Mutants of a minibinder designed against an Atopobiaceae PRD domain-containing protein

The target was a PRD domain-containing protein from Atopobiaceae.

Target sequence: MERDELDERIEVLRSCGFVDDAQARELEGMAEALVRECGVSRESEVLATLVTHVAAALRRVREGEPITPLAPETLQDVRESPVYEEALRIQRELLDIISTELPDAEKDFVLVHVGGLLLSQANE

Starting binder sequence: MDALKKLFQFKYYIYKKIQKIIRKYAKKSKNAKEIFKKIDKITNRMFYSIFDFYNNNGFPDDDDSIEKLFKPFEKEFDKVAEFFEN

Predicted starting complex, target first:
Amino acid sequence: MERDELDERIEVLRSCGFVDDAQARELEGMAEALVRECGVSRESEVLATLVTHVAAALRRVREGEPITPLAPETLQDVRESPVYEEALRIQRELLDIISTELPDAEKDFVLVHVGGLLLSQANE
Amino acid sequence: MDALKKLFQFKYYIYKKIQKIIRKYAKKSKNAKEIFKKIDKITNRMFYSIFDFYNNNGFPDDDDSIEKLFKPFEKEFDKVAEFFEN
Repeated sequence: MERDELDERIEVLRSCGFVDDAQARELEGMAEALVRECGVSRESEVLATLVTHVAAALRRVREGEPITPLAPETLQDVRESPVYEEALRIQRELLDIISTELPDAEKDFVLVHVGGLLLSQANE
Repeated sequence: MDALKKLFQFKYYIYKKIQKIIRKYAKKSKNAKEIFKKIDKITNRMFYSIFDFYNNNGFPDDDDSIEKLFKPFEKEFDKVAEFFEN
């Protein structure tokens, strides 16, 4: 039986060297946590995008490629979102799964992606 | 037309396009790492552009503003597909 599409995505990320073996296991744990905490389908394009984004953040940190921080105005809008407290709790859970310490700019983008996932569930 | 509904439809459409490109071109290809890097770069620039637009203009509420916001990124994703097709 072939693995589901998200498992295949993580395996491709590992096998092409975008992430290492340990990071691939962390991404799998992250996906499971998001399904559990948000009730999102494993087939969700939003979930796949979030997992792929975190993989990219891990690569950027490993290769010393910083991203531009979000503007203060944008961070304020995120704090005012109806999903902010839930998104923050889930973001912290995901960061505990990842052994790499992400810079604040990357943590903020993870928060935005989690918020987007939660909003996509509310708008269905 | 409901601008909020159109914005969600474009966002969902773009995510589907991204997954199709990855599914087609990023399997066992030696180019898979480069595809993921290109997709990441375009996606981040799209988010910065959306946030910048929102900060300066509020939520887009007309077809022209929504199209102007997303269409350039759709074209960039299409160029990634064209590059790896050959």

All structures and binding outcomes described here were predicted by computation, not measured.

The first mutant, Q19M+K33R, replaced Gln19, which hydrogen-bonded to target Arg9 and Thr49, and Lys33, which formed a salt bridge with target Glu63. The predicted effect was a probable impairment. Arg33 kept the bridge and bonded to the backbone of target Cys16 and Gly17, but Met19 merely rested against Arg9, suggesting that the lost glutamine bonds mattered.

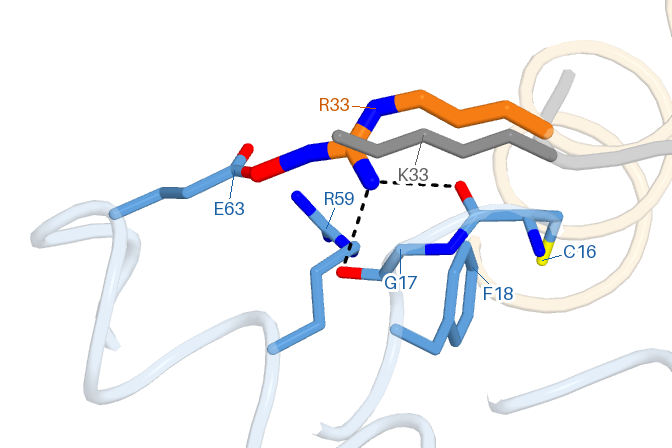
K33R near target Cys16, Gly17 and Glu63, with the old side chain gray, the new one orange and target residues blue. Throughout, dashed lines are the polar contacts of just the one model drawn; the text counts only contacts that most of the models share.

Y12E+D40Y changed Tyr12, which had no steady contact, and Asp40, which paired with target Arg60. For this mutant, predicted binding became far worse. No reliable pose emerged, although losing the salt bridge to a bulky ring was a plausible cause.

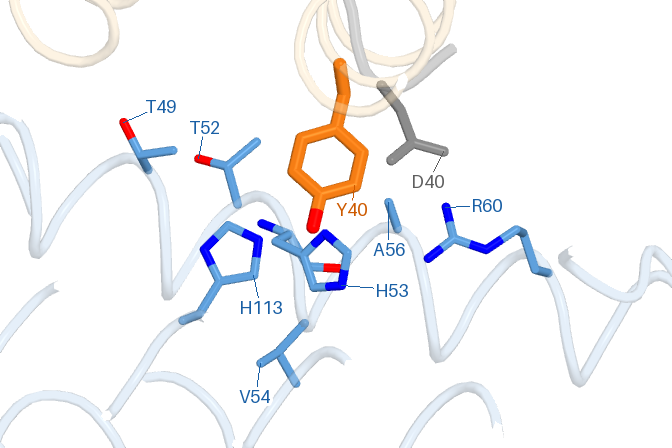
D40Y laid onto the earlier pose, near target Ala56 and Arg60.

Y15W+Q19L altered helix 1, where Tyr15 touched target Val46 and Thr49 and Gln19 made its hydrogen bonds. This mutant was expected to bind more weakly than the incumbent, still the starting design. Trp15 lay against target Arg9 instead, and Leu19 only grazed target Glu5, so either mutation could have loosened the helix.

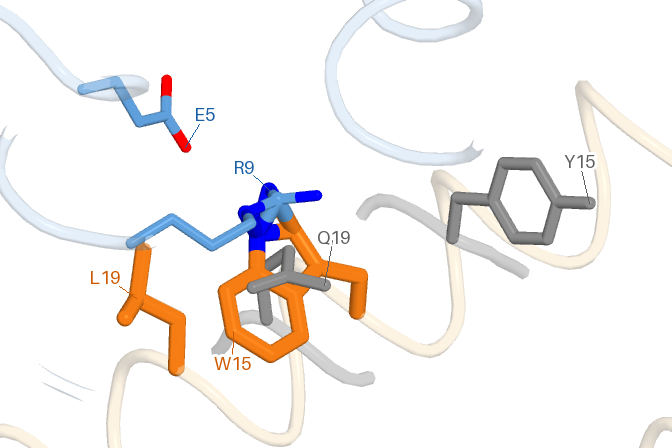
Y15W+Q19L near target Glu5 and Arg9, with the old binder laid onto the new pose.

F8Y+Q19M replaced Phe8, which lacked a steady contact, and again the hydrogen-bonding Gln19. Computationally, it bound less favorably than the incumbent. Tyr8 bonded to the backbone of target Val112, but this apparently failed to offset Met19, which again only touched target Arg9.

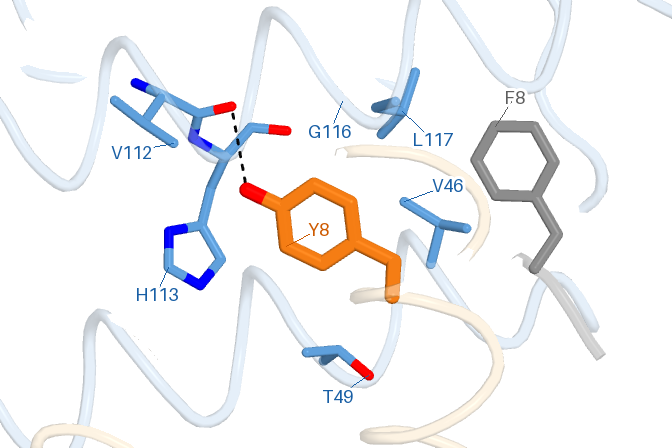
F8Y near target Val112 and Gly116, with the old binder laid onto the new pose.

D40F+F47T replaced two helix 2 residues: Asp40, the partner of target Arg60, and Phe47, which sat against target Phe109 and His113. The mutant was predicted to lose much affinity. It could not be placed confidently, perhaps because a charged anchor and an aromatic one were removed together.

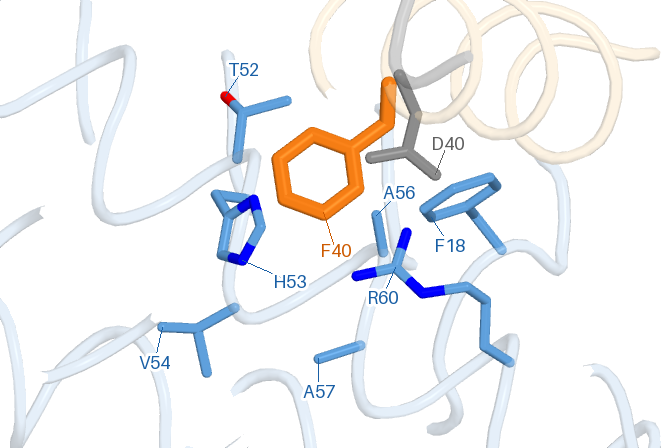
D40F laid onto the earlier pose, near target Ala56 and Arg60.

F8L+Y15L changed the uninvolved Phe8 and the Tyr15 that touched target Val46 and Thr49. The prediction was a probable improvement, and both mutations were carried forward. Leu8 reached target Ser120 and Leu15 kept the tyrosine's contacts, suggesting that smaller hydrophobic side chains suited this face of helix 1.

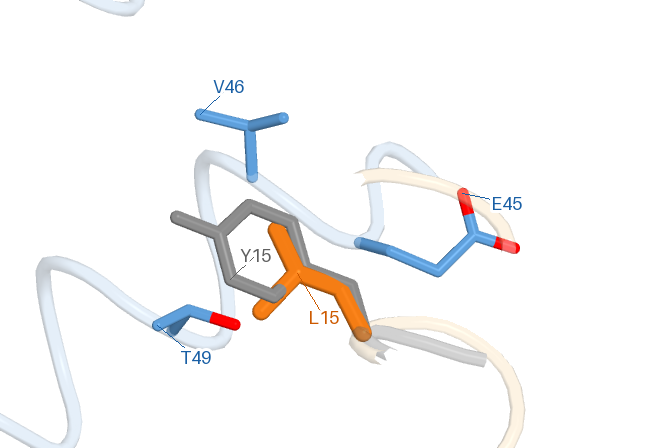
Y15L near target Glu45, Val46 and Thr49.

R23K+N55H replaced Arg23, which paired with target Glu5, and Asn55, which hydrogen-bonded to target Thr74. Here modelled binding got better, and the mutant became the incumbent. Lys23 kept the salt bridge, while His55 bonded to target Asp77, possibly a better partner for a hydrogen-bond donor.

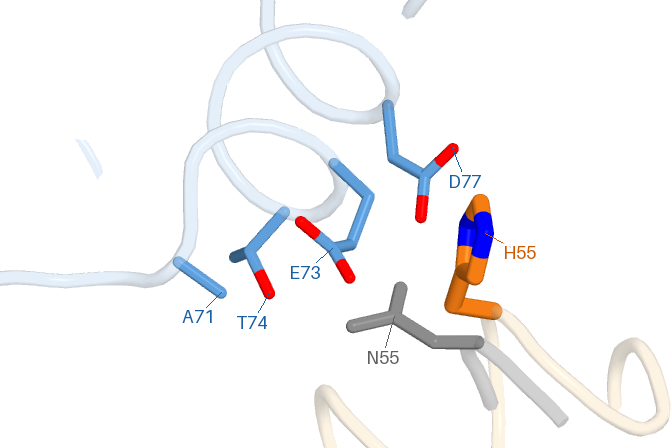
N55H near target Glu73, Thr74 and Asp77.

L15D+V80L changed Leu15, which contacted target Val46 and Thr49, and Val80 in helix 3, which had no steady contact. Much weaker binding was expected. Asp15 retained only Thr49 and Leu80 gained nothing, so a charge beside the nonpolar Val46 seemed the likelier problem.

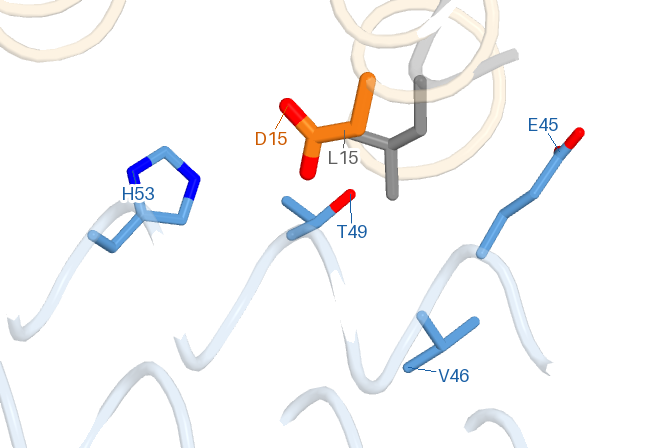
L15D near target Val46, Thr49 and His53.

L15D+F51P replaced the same leucine along with Phe51, which lay against target Leu70, Thr74 and Val112. Computationally, the mutant compared very unfavorably with the incumbent. Asp15 again lost target Val46, and Pro51 hardly reached the target. Proline may also have distorted helix 2, since binder His55 lost its hydrogen bond.

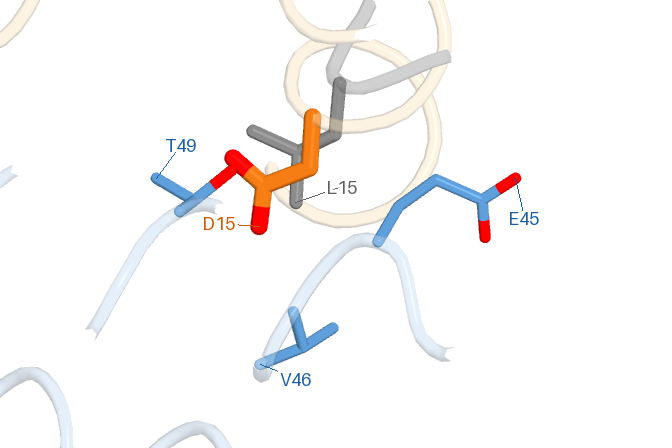
L15D near target Glu45, Val46 and Thr49.

L4Y+L8V altered two leucines that touched target Asn123 in the incumbent. The mutant was predicted to lose affinity. Tyr4 met target Leu119, whereas Val8 only brushed target Ser120, perhaps because valine was too short.

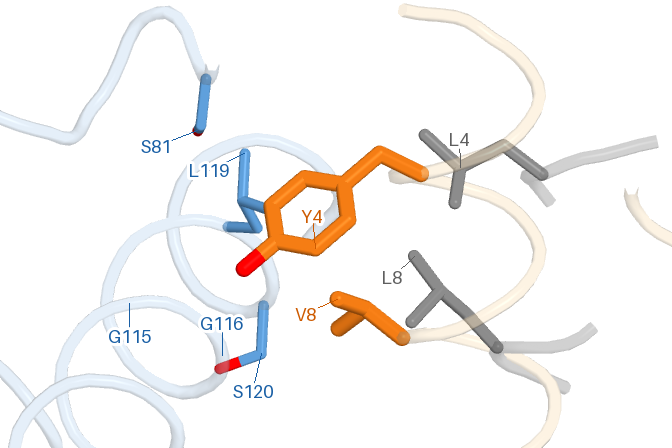
L4Y+L8V near target Leu119 and Ser120, with the old binder laid onto the new pose.

Q19L+K27A replaced Gln19, bonded to target Arg9 and Thr49, and the loop residue Lys27, paired with target Glu8. A large impairment was the probable result. Neither new residue held a steady contact and the pose shifted, suggesting that these polar links had helped position helix 1.

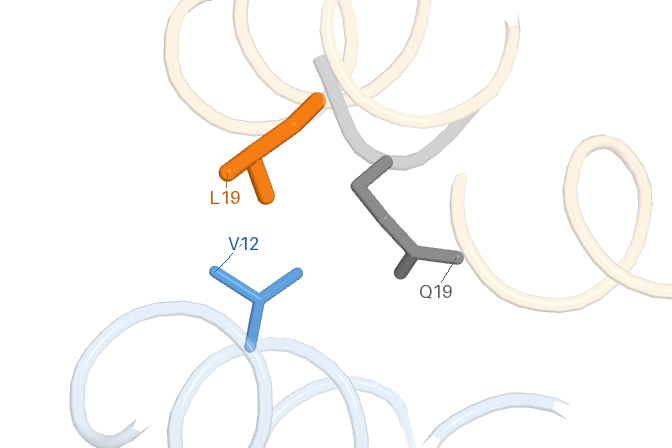
Q19L near target Val12, with the old binder laid onto the new pose.

K27R+H55K changed the same lysine and His55, which bonded to target Asp77. In this case predicted binding got worse. Arg27 preserved the bridge to target Glu8, but Lys55 touched only target Glu73, implying that positive charge could not substitute for the histidine's fit.

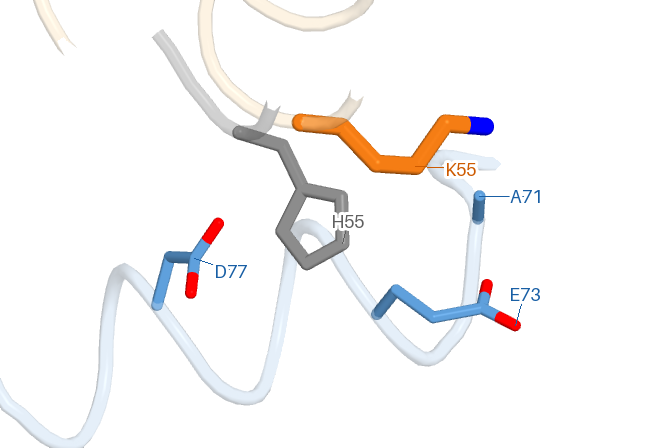
H55K near target Glu73 and Asp77.

Y12A+F36L shortened Tyr12, by then touching target Val46 and Ser120, and Phe36, which nestled among target Arg9, Val12, Leu13, Cys16, Phe18 and Thr52. The mutant was expected to bind more tightly and became the incumbent. Ala12 met target Glu45 and Val46, while Leu36 kept only Phe18. The pose shifted, bringing binder Leu4 onto target Val112, Gly115 and Gly116, although binder Gln19 lost its bond to Arg9. Reduced bulk may have let helix 1 settle differently, but neither mutation was tested alone.

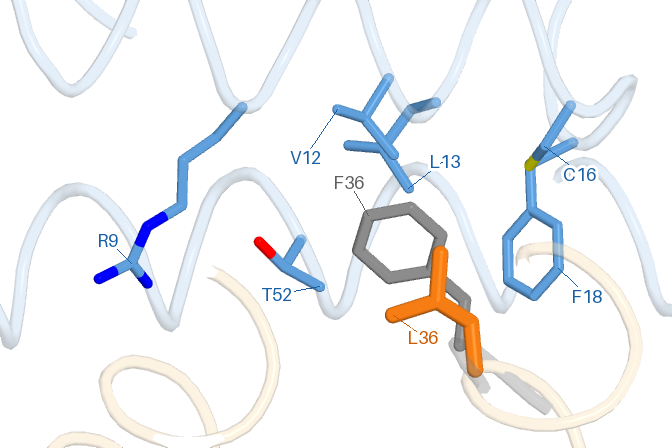
F36L near target Val12, Leu13, Cys16 and Phe18.

L15D+I39Y replaced Leu15, now against target Thr49 and Thr52, and Ile39, which had no steady contact. In the computation it bound far less favorably than the incumbent. Tyr39 gained no contact, and Asp15 bonded to Thr49, but binder Lys11 lost its bonds to target His53 and His113, possibly diverted by the nearby negative charge.

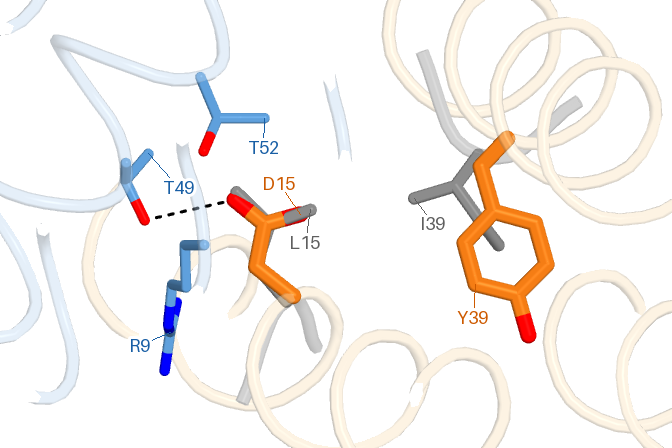
L15D+I39Y near target Arg9, Thr49 and Thr52.

A12P+K16Y changed Ala12, which touched target Glu45 and Val46, and Lys16, which formed a salt bridge with that glutamate. A large loss of affinity was predicted. Pro12 scarcely reached Glu45, and Tyr16 touched it without pairing charges. Binder Leu4 and Leu8 also lost contacts, consistent with proline disturbing helix 1.

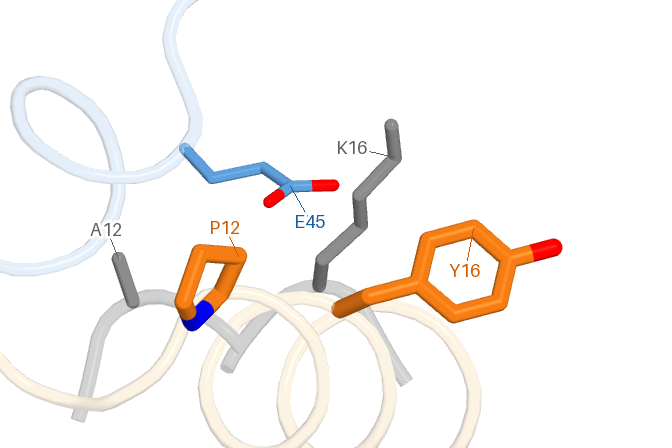
A12P+K16Y near target Glu45, with the old binder laid onto the new pose.

K16L+S29P replaced Lys16, the partner of target Glu45, and Ser29, which grazed target Ser15 and Cys16. The prediction was a probable, and large, impairment. Pro29 kept the faint contacts, while Leu16 touched Glu45 without a salt bridge. The missing charge was a plausible cause, although proline in helix 2 could have contributed.

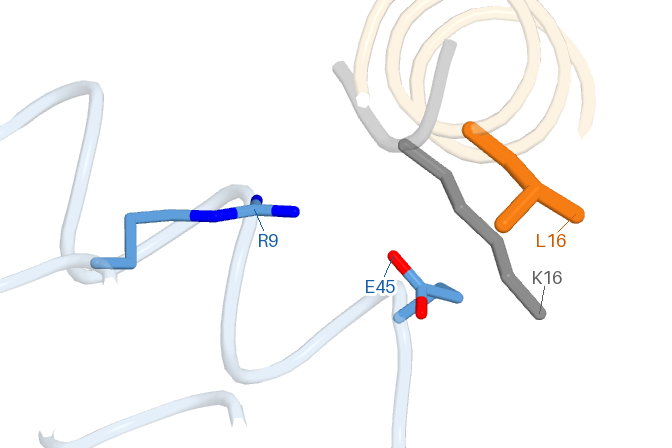
K16L near target Arg9 and Glu45.

The best design carried F8L+Y12A+Y15L+R23K+F36L+N55H. It was predicted to bind far better than the starting design, with a confidently modelled interface.

Final binder sequence: MDALKKLLQFKAYILKKIQKIIKKYAKKSKNAKEILKKIDKITNRMFYSIFDFYHNNGFPDDDDSIEKLFKPFEKEFDKVAEFFEN

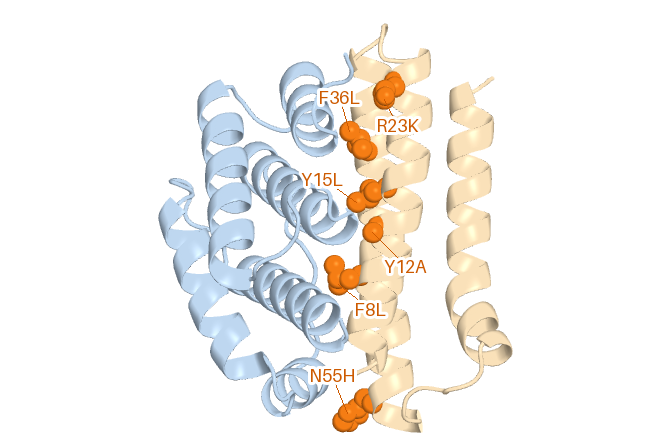
The final complex, with the target pale blue, the binder pale orange and side chains that differ from the start as orange spheres.

Because mutations came in pairs, preferences at single positions remained inferences. On binder helix 1, the predictions favored compact nonpolar side chains: Leu4 and Leu8 around target Gly116, Ala12 by target Val46, and Leu15 on target Thr49 and Thr52. Polar residues accompanied them, with Lys11 bonding to target His53 and His113, Lys16 and Lys23 pairing with target Glu45 and Glu8, and Gln19 lying against target Arg9.

On binder helix 2, the favored design placed Leu36 on target Phe18 and the aromatic Phe47, Tyr48 and Phe51 over the hydrophobic surface formed by target Leu70, Phe109 and Val112. Binder Lys33, Asp40 and His55 complemented target Glu63, Arg60 and Asp77, respectively. The predictions disfavored mutants that put aspartate at binder position 15, introduced proline into a helix, or exchanged Lys16, Gln19 or Asp40 for a nonpolar or aromatic residue.